Designing a minibinder for a Bacteroidota nuclease domain protein

The surface this binder covers combines an exposed hydrophobic stretch, where a loop runs into a helix, with a more polar rim. It belongs to a Phage-Barnase-EndoU-ColicinE5/D-RelE like nuclease 3 domain-containing protein from Bacteroidota. Every structure and binding change here is calculated from modelled interfaces, and none is measured.

Target sequence: MSKIAGLFAAAHQGLVENETLEFGCFPNFVAQKINMETGVNIKGAKRLITSSGISHAIKQHGNDQLEKQRGQKGLTVSDFELIPTIIANYDRVEKGHENRGCKGLLFIKQINDVDYYVAMKLRTNGGDSKLEFATMYAKHKKSQCINTPASNKLL

Starting binder, 66 residues in three helices: QFKSFSPESRKEFLKLYKEVSKKLKEQKNYQLFRLLKKALKKEFKKGNLDAAIEINKQVLELLEYQ

Folding the sequences together gives this model.
């Protein structure tokens, strides 16, 4: 069982303790590229995924029937296991919305016929910065949307 | 120049670069591979093989998830 699957199980079971999986920083040259593309400086920030972050994403995006009503895919444990791959091999990265003073990044990658959107939040406390998983959503790729003529590109 | 570095440092760099290159190709992460090569070339121009070794270690960590 992967370490992310362990976080998923903790989140799905509703465990009170917030479990954390910590990864190292991005390589400096990657952080520099992301800063150039987004204006968000993540140099030195360790990456975090927590069971509370996964629980939030499940609550928002885990019901496949509800997600299909808004053109999205319901999230499963296999989708969360893709997070390290998505942030290591993203197709593009954008500045996310600022929330409560925290800058964000949105990592975007198409895997097969699914577009994944991984939101990370940058928390800075006294010079100690962490890039924390905030949420994820996924959309099945569609070749054309008749009711949205300007938005038919997923790549 | 690469040949001007100590044999031990060259061996460590080549071992790490071989492993990182293999993983990048297996994952089809060609964008990161191009950026890695550019970053390594920059450090070689500075004569800083230790930094090039560290870059490979950092990329290897990025490619390995737990």
């Amino acid at each position: 069982m992967s370490k992310i699957a362990g976080l998923f199980a903790a989140a799905h079971q509703g465990l009170v303790e917030n479990e954390t999986l910590e990864f190292g920083c991005f390589p400096n040259f990657v952080a520099q590229k992301i800063n150039m593309e987004t204006g968000v400086n993540i140099k030195g920030a360790k990456r975090l995924i927590t069971s509370s972050g996964i629980s939030h994403a499940i609550k928002q995006h885990g019901n496949d029937q509800l997600e299909k009503q808004r053109g999205q895919k319901g999230l499963t444990v296999s989708d969360f296991e893709l997070i390290p791959t998505i942030i290591a091999n993203y197709d593009r990265v954008e500045k996310g919305h600022e929330n409560r003073g925290c800058k964000g990044l949105l990592f975007i990658k198409q895997i097969n016929d699914v577009d994944y959107y991984v939101a990370m939040k940058l928390r800075t406390n006294g010079g100690d910065s962490k890039l924390e998983f905030a949420t994820m959503y996924a959309k099945h790729k569609k070749s054309q949307c008749i009711n949205t003529p300007a938005s038919n590109k997923l790549l | 120049q690469f040949k001007s570095f100590s044999p031990e440092s060259r061996k460590e760099f080549l071992k790490l670069y071989k492993e990182v290159s293999k993983k990048l190709k297996e994952q089809k992460n060609y964008q990161l591979f191009r950026l890695l090569k550019k970053a390594l070339k920059k450090e070689f121009k500075k004569g800083n093989l230790d930094a090039a070794i560290e870059i490979n270690k950092q990329v290897l960590e990025l490619l390995e998830y737990q």

At the start, binder helices 2 and 3 surround target F29 with L32, L35, L36, A39, I55 and V59. Binder L62 lies against target F26, P27 and A88, while binder Q27 and N29 hydrogen bond to target N89 and A88, respectively. Each mutant is made from the incumbent, the best design so far, and compared with it. Edits always name binder residues.

Mutant 1. L32S, L35Y, L36Y and L62S are predicted to diminish binding sharply. Positions 32 and 35 lose target F29, and position 62 loses target F26 and A88. The serines form hydrogen bonds, S32 to target N89 and S62 to target C25 and R47, but these seem a poor exchange for buried hydrophobic surface.

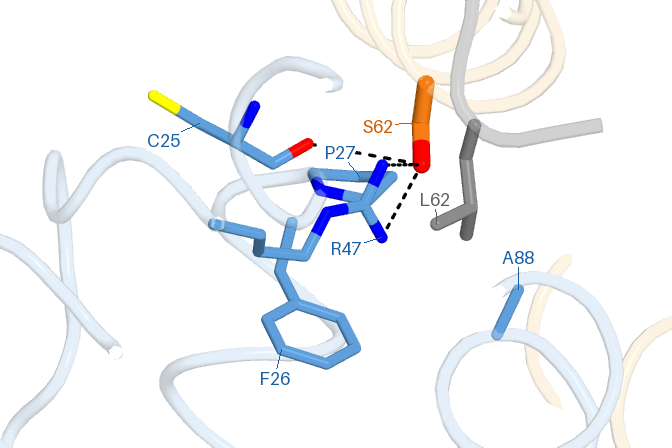
L62S near target F26, P27 and R47, with the old side chain gray, the new one orange and target residues blue. Only one of the repeated predictions is pictured each time, with dashes for its possible hydrogen bonds; the text follows the consensus of the predictions, so the two can differ.

Mutant 2. With N29H, L35V, V59A and L62K, the modelled interface deteriorates severely. No reliable pose emerges, so the new contacts are unknown. Shrinking two side chains that covered target F29, or putting a charge beside target F26 and P27, could each be costly.

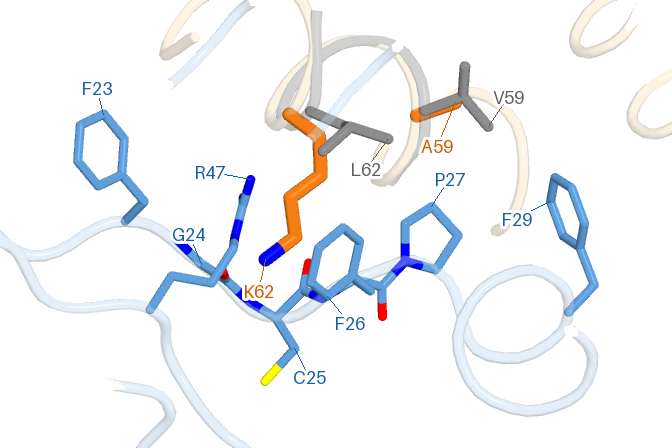
L62K and V59A near target F26, P27 and F29, with the mutant overlaid on the earlier pose.

Mutant 3. L36V and A39L are predicted to diminish binding. L39 keeps the contact with target F29, but the shorter V36 loses it, as does the unedited binder L32. Binder V59 also leaves target P27. Despite new hydrogen bonds at the rim, moving bulk along helix 2 appears to spoil the fit around the ring.

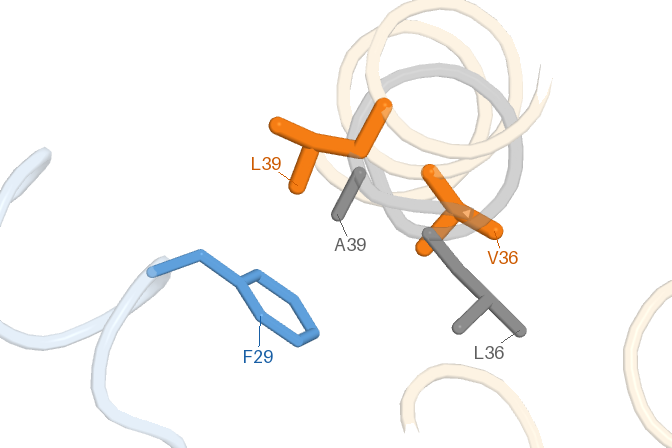
A39L and L36V beside target F29.

Mutant 4. The modelled interface deteriorates with L32A and L62M. Methionine keeps the leucine's contacts and adds a backbone hydrogen bond to target R47. A32, however, only grazes target F29, making the shortened side chain the likelier cause.

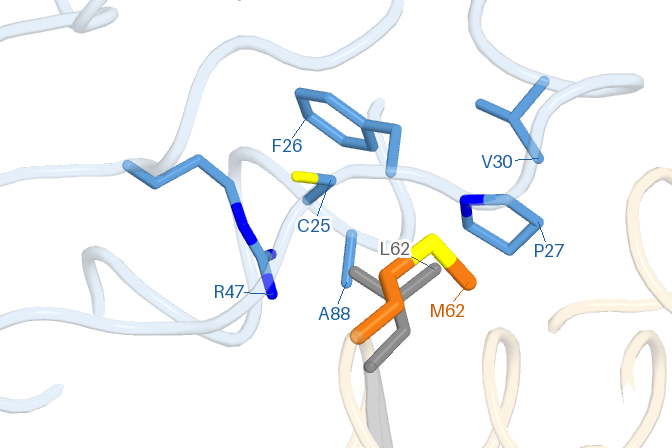
L62M among target F26, P27, R47 and A88.

Mutant 5. L32M, A39F, L62R and Y65T are predicted to diminish binding greatly, and the binder cannot be placed with confidence. Phenylalanine may crowd target F29, arginine brings charge to a largely nonpolar site, and threonine may not reach target P84 and T85 as tyrosine did.

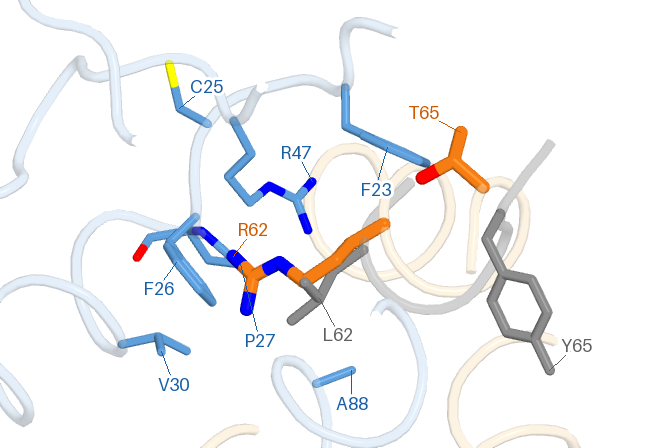
L62R and Y65T near target F23, F26 and P27, with the mutant superimposed on the earlier pose.

Mutant 6. Under L62V and Q66E, the modelled interface deteriorates badly, leaving the pose uncertain. Valine is hydrophobic, but perhaps too short to span target F26, P27 and A88. The edit to binder Q66, which touched target K3, may also contribute.

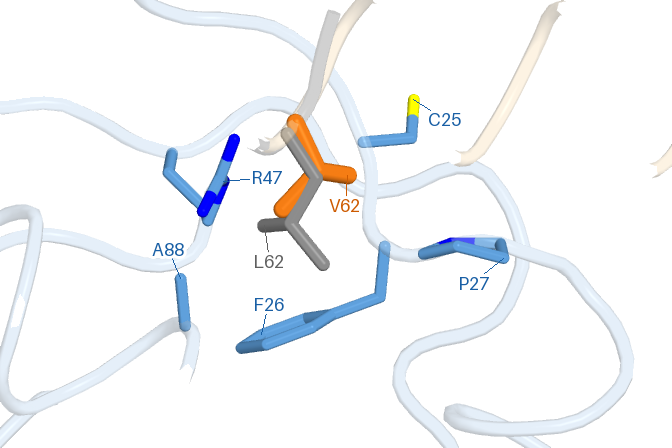
L62V with target F26, P27 and A88.

Mutant 7. N29Q, L35Y, A39L and L62F are predicted to diminish binding substantially. Q29 loses asparagine's hydrogen bond to the backbone of target A88. The other positions keep their partners, and F62 adds target R47, so the contacts explain little of so large a drop. Extra bulk around target F29 is one possibility.

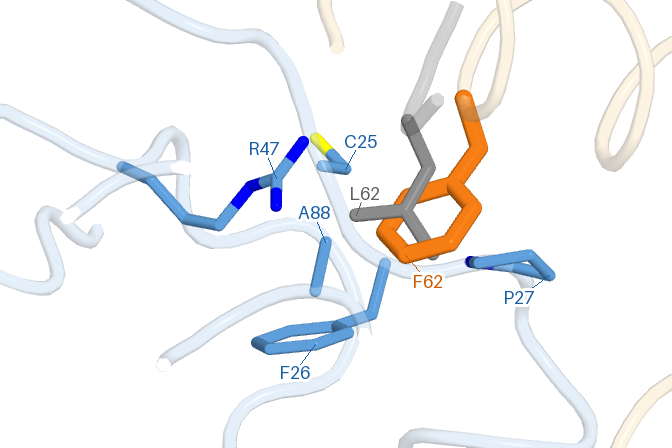
L62F beside target F26, P27, R47 and A88.

Mutant 8. With K25R, Q27K, K38A and E43D, the modelled interface deteriorates. Position 27 keeps its backbone hydrogen bond to target N89, and the other three make no lasting target contact before or after. The contacts leave this result unexplained.

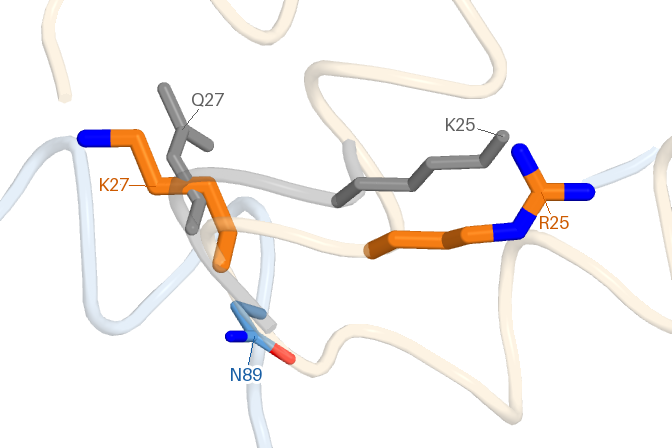
Q27K and K25R, shown with target N89.

Mutant 9. Q31R and L62F are predicted to boost binding. On helix 2, glutamine only brushed target K33 and Y90, whereas the longer arginine rests against Y90. F62 keeps the leucine's partners and adds target R47, including a backbone hydrogen bond. A flat ring plausibly suits this aromatic and proline surface, though neither edit can take sole credit. Both are carried forward in the new incumbent, and mutant 7's trouble now seems to lie with its other edits.

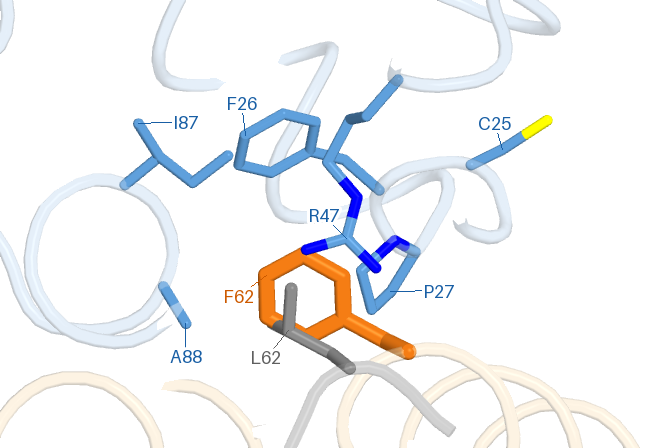
L62F among target F26, P27, R47, I87 and A88.

Mutant 10. K28L, R31Y, F62K and Y65F are predicted to diminish binding steeply, with no dependable pose. They replace both newly adopted residues, along with binder K28, whose backbone bonded to target N89, and binder Y65, which now lies against target F23. As in mutant 2, lysine at 62 may be ill suited to its hydrophobic neighbours.

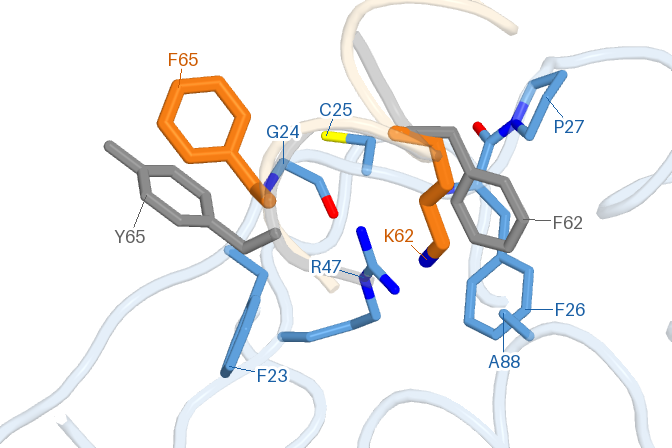
F62K and Y65F near target F23, F26 and P27, with the mutant placed on the earlier pose.

Mutant 11. The modelled interface deteriorates drastically with Q27L, R31H, L32Y and A39G, and the binder's position is unresolved. Histidine lacks the reach arginine had toward target Y90. Beside target F29, tyrosine may be too large, while glycine removes a contacting methyl group and tends to destabilize helices.

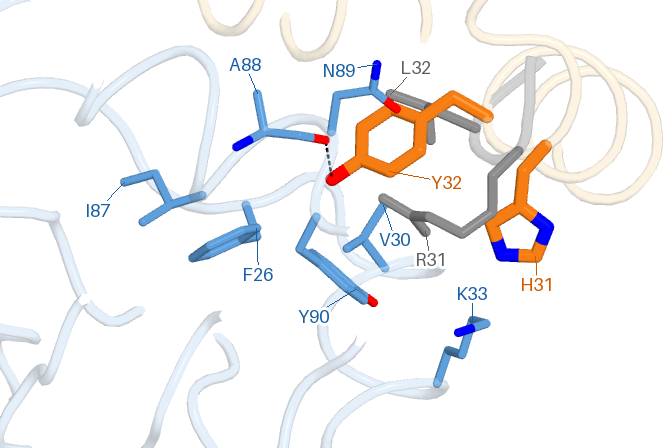
L32Y and R31H near target K33, N89 and Y90.

Mutant 12. F62Y and Y65F are predicted to diminish binding by a wide margin. Y62 keeps the ring's neighbours but trades the backbone hydrogen bond to target R47 for a bond to the backbone of target I87. F65 touches target P84 as well as F23, while binder L35 loses target K33. These modest shifts hardly explain the drop; burying a hydroxyl at 62 may cost more than its bond returns.

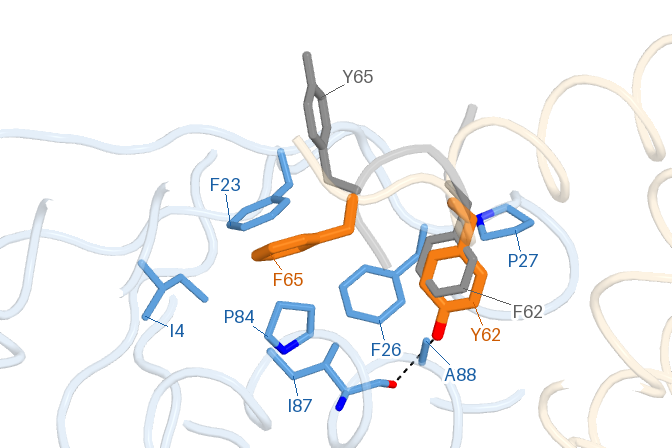
F62Y and Y65F with target F23, F26, P84 and I87.

Mutant 13. With K3N, L35E, Q58E and F62N, the modelled interface deteriorates. Position 3 stays clear of the target, E58 keeps glutamine's contacts with target P27 and N28, and E35 only skims target F29 and K33. N62 hydrogen bonds to target R47 and A88 but loses target F26, again suggesting that polar bonds cannot replace hydrophobic contact here.

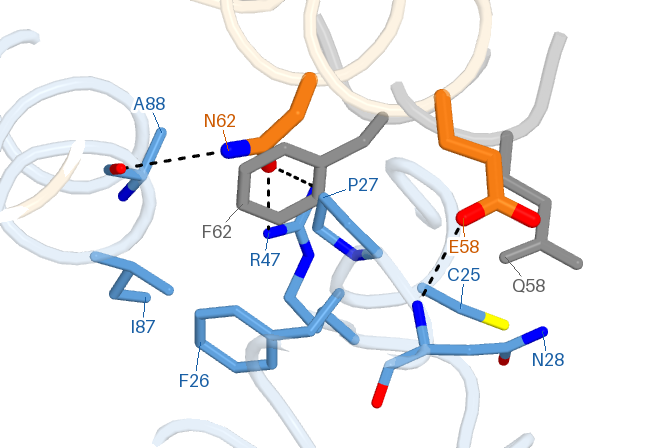
F62N and Q58E near target F26, P27, N28 and R47.

Mutant 14. L32A and Q66E are predicted to diminish binding. A32 nearly loses target F29, and E66 gives up the contacts glutamine makes in the incumbent with target P84 and A88. Both mutants carrying L32A fall behind, which suggests that this position needs more reach than alanine offers.

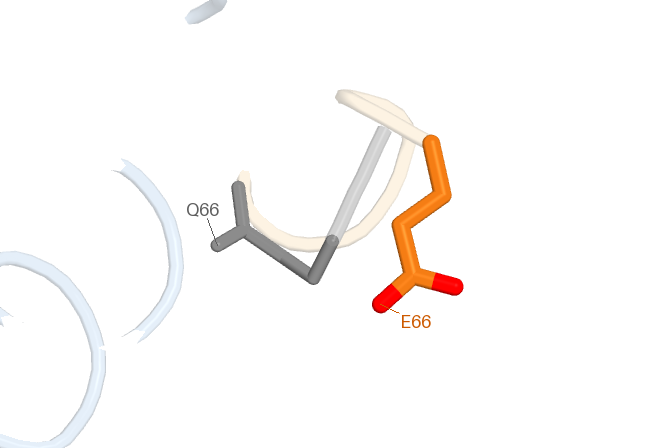
Q66E, with the old binder overlaid on the new pose and no target residue near enough to show.

Mutant 15. N29H, L32I, F62Y and Y65W are predicted to diminish binding heavily. I32 still meets target F29, and W65 reaches target F23 and P84. H29 hydrogen bonds to target N89 in place of A88, while Y62 bonds to the backbone of target I87 and A88 in place of R47. The contacts give no clear cause, but tyrosine at 62 is shared with mutant 12.

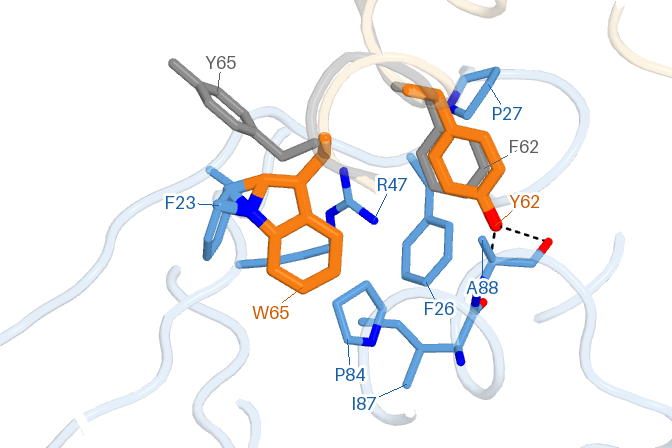
F62Y and Y65W among target F23, F26, P84, I87 and A88.

Mutant 16. With K25R, L35E, L40S and I55M, the modelled interface improves. E35 leaves target F29 but stays against target K33, whose positive charge could favor glutamate. The flexible M55 keeps isoleucine's contact with target F29, and positions 25 and 40 remain off the interface. Binder Q58 and Y65 gain contact with target N28 and G24, respectively. K25R and L35E also appear in losing mutants, so the credit belongs to the combination. All four edits pass into the new incumbent.

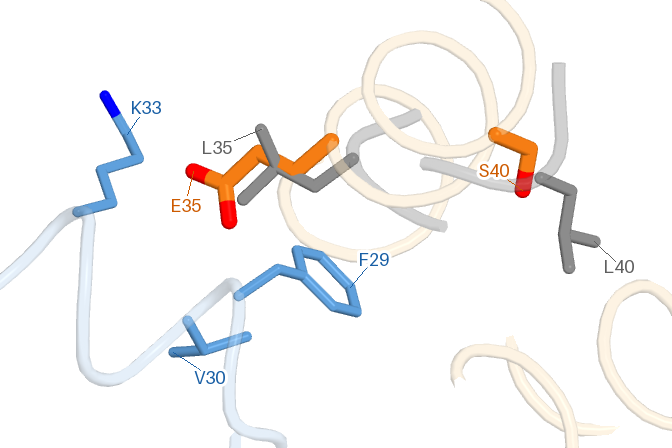
L35E and L40S, shown with target F29, V30 and K33.

Mutant 17. K28R, A39E, Q58N and V59A are predicted to diminish binding severely, and no trustworthy pose results. Glutamate puts a charge beside target F29, alanine at 59 offers less surface to target P27 and F29, and asparagine may fall short of the target N28 backbone. Their separate effects are unknown.

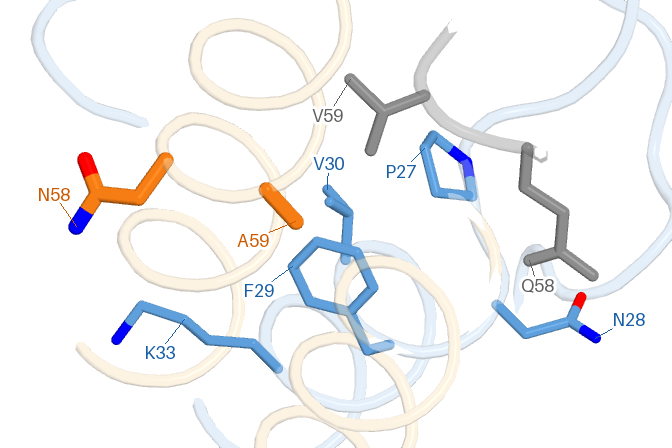
Q58N and V59A near target P27, N28 and F29, with the mutant superimposed on the earlier pose.

Mutant 18. The modelled interface deteriorates sharply with L36V, A39V, Q58M and F62Y, leaving the placement in doubt. The valines reshape the surface facing target F29, and methionine cannot make glutamine's side-chain hydrogen bonds near target N28. Tyrosine at 62 again accompanies a large loss, though it is never tested alone.

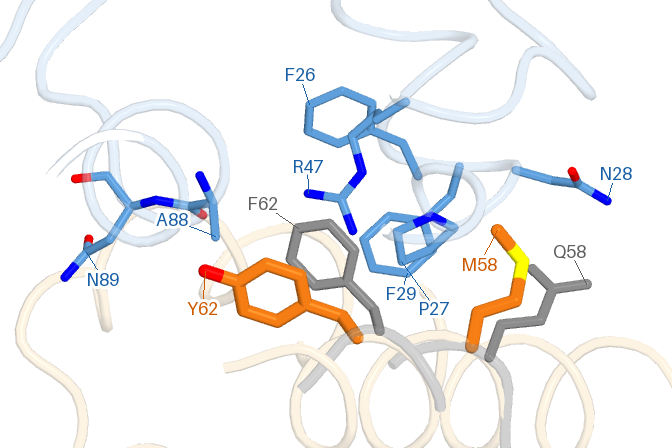
F62Y and Q58M near target F26, P27, N28 and R47, with the mutant overlaid on the earlier pose.

The best design overall is mutant 16, which differs from the start by K25R, Q31R, L35E, L40S, I55M and L62F. Its predicted binding is far better than the start's, and its interface is modelled with confidence.

Final sequence: QFKSFSPESRKEFLKLYKEVSKKLREQKNYRLFRELKKASKKEFKKGNLDAAIEMNKQVLEFLEYQ

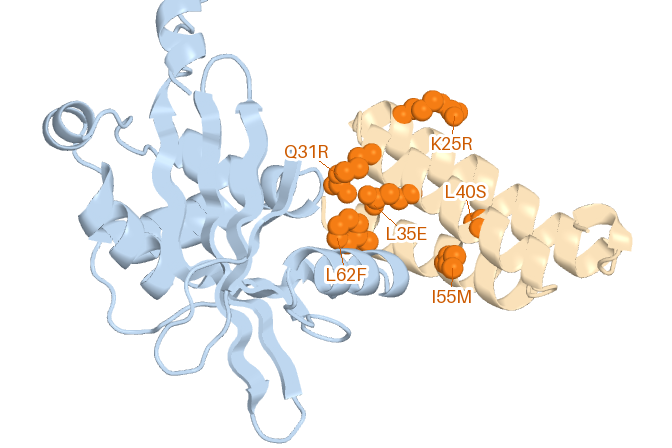
The final complex, with the target pale blue, the binder pale orange and side chains that differ from the start as orange spheres.

The predictions favor a close hydrophobic fit at the centre of this site. Target F29 is best enclosed by leucines at binder positions 32 and 36, a small alanine at 39, methionine at 55 and valine at 59. Target F26, P27, R47 and A88 are best served by phenylalanine at binder position 62.

At the rim, the favored binder has N29 hydrogen bonding to the target A88 backbone, R31 stretching to target Y90, E35 beside target K33, Q58 bonding to the target N28 backbone, and Y65 covering target E22, F23 and G24. The binder backbone at 27 and 28 holds target N89.

Since the edits all come in groups, the warnings are inferences. The predictions argue against shortening binder L32, L36 or V59, against bulk or charge at 39, and against small, polar or charged residues at 62, including tyrosine, even where they add hydrogen bonds.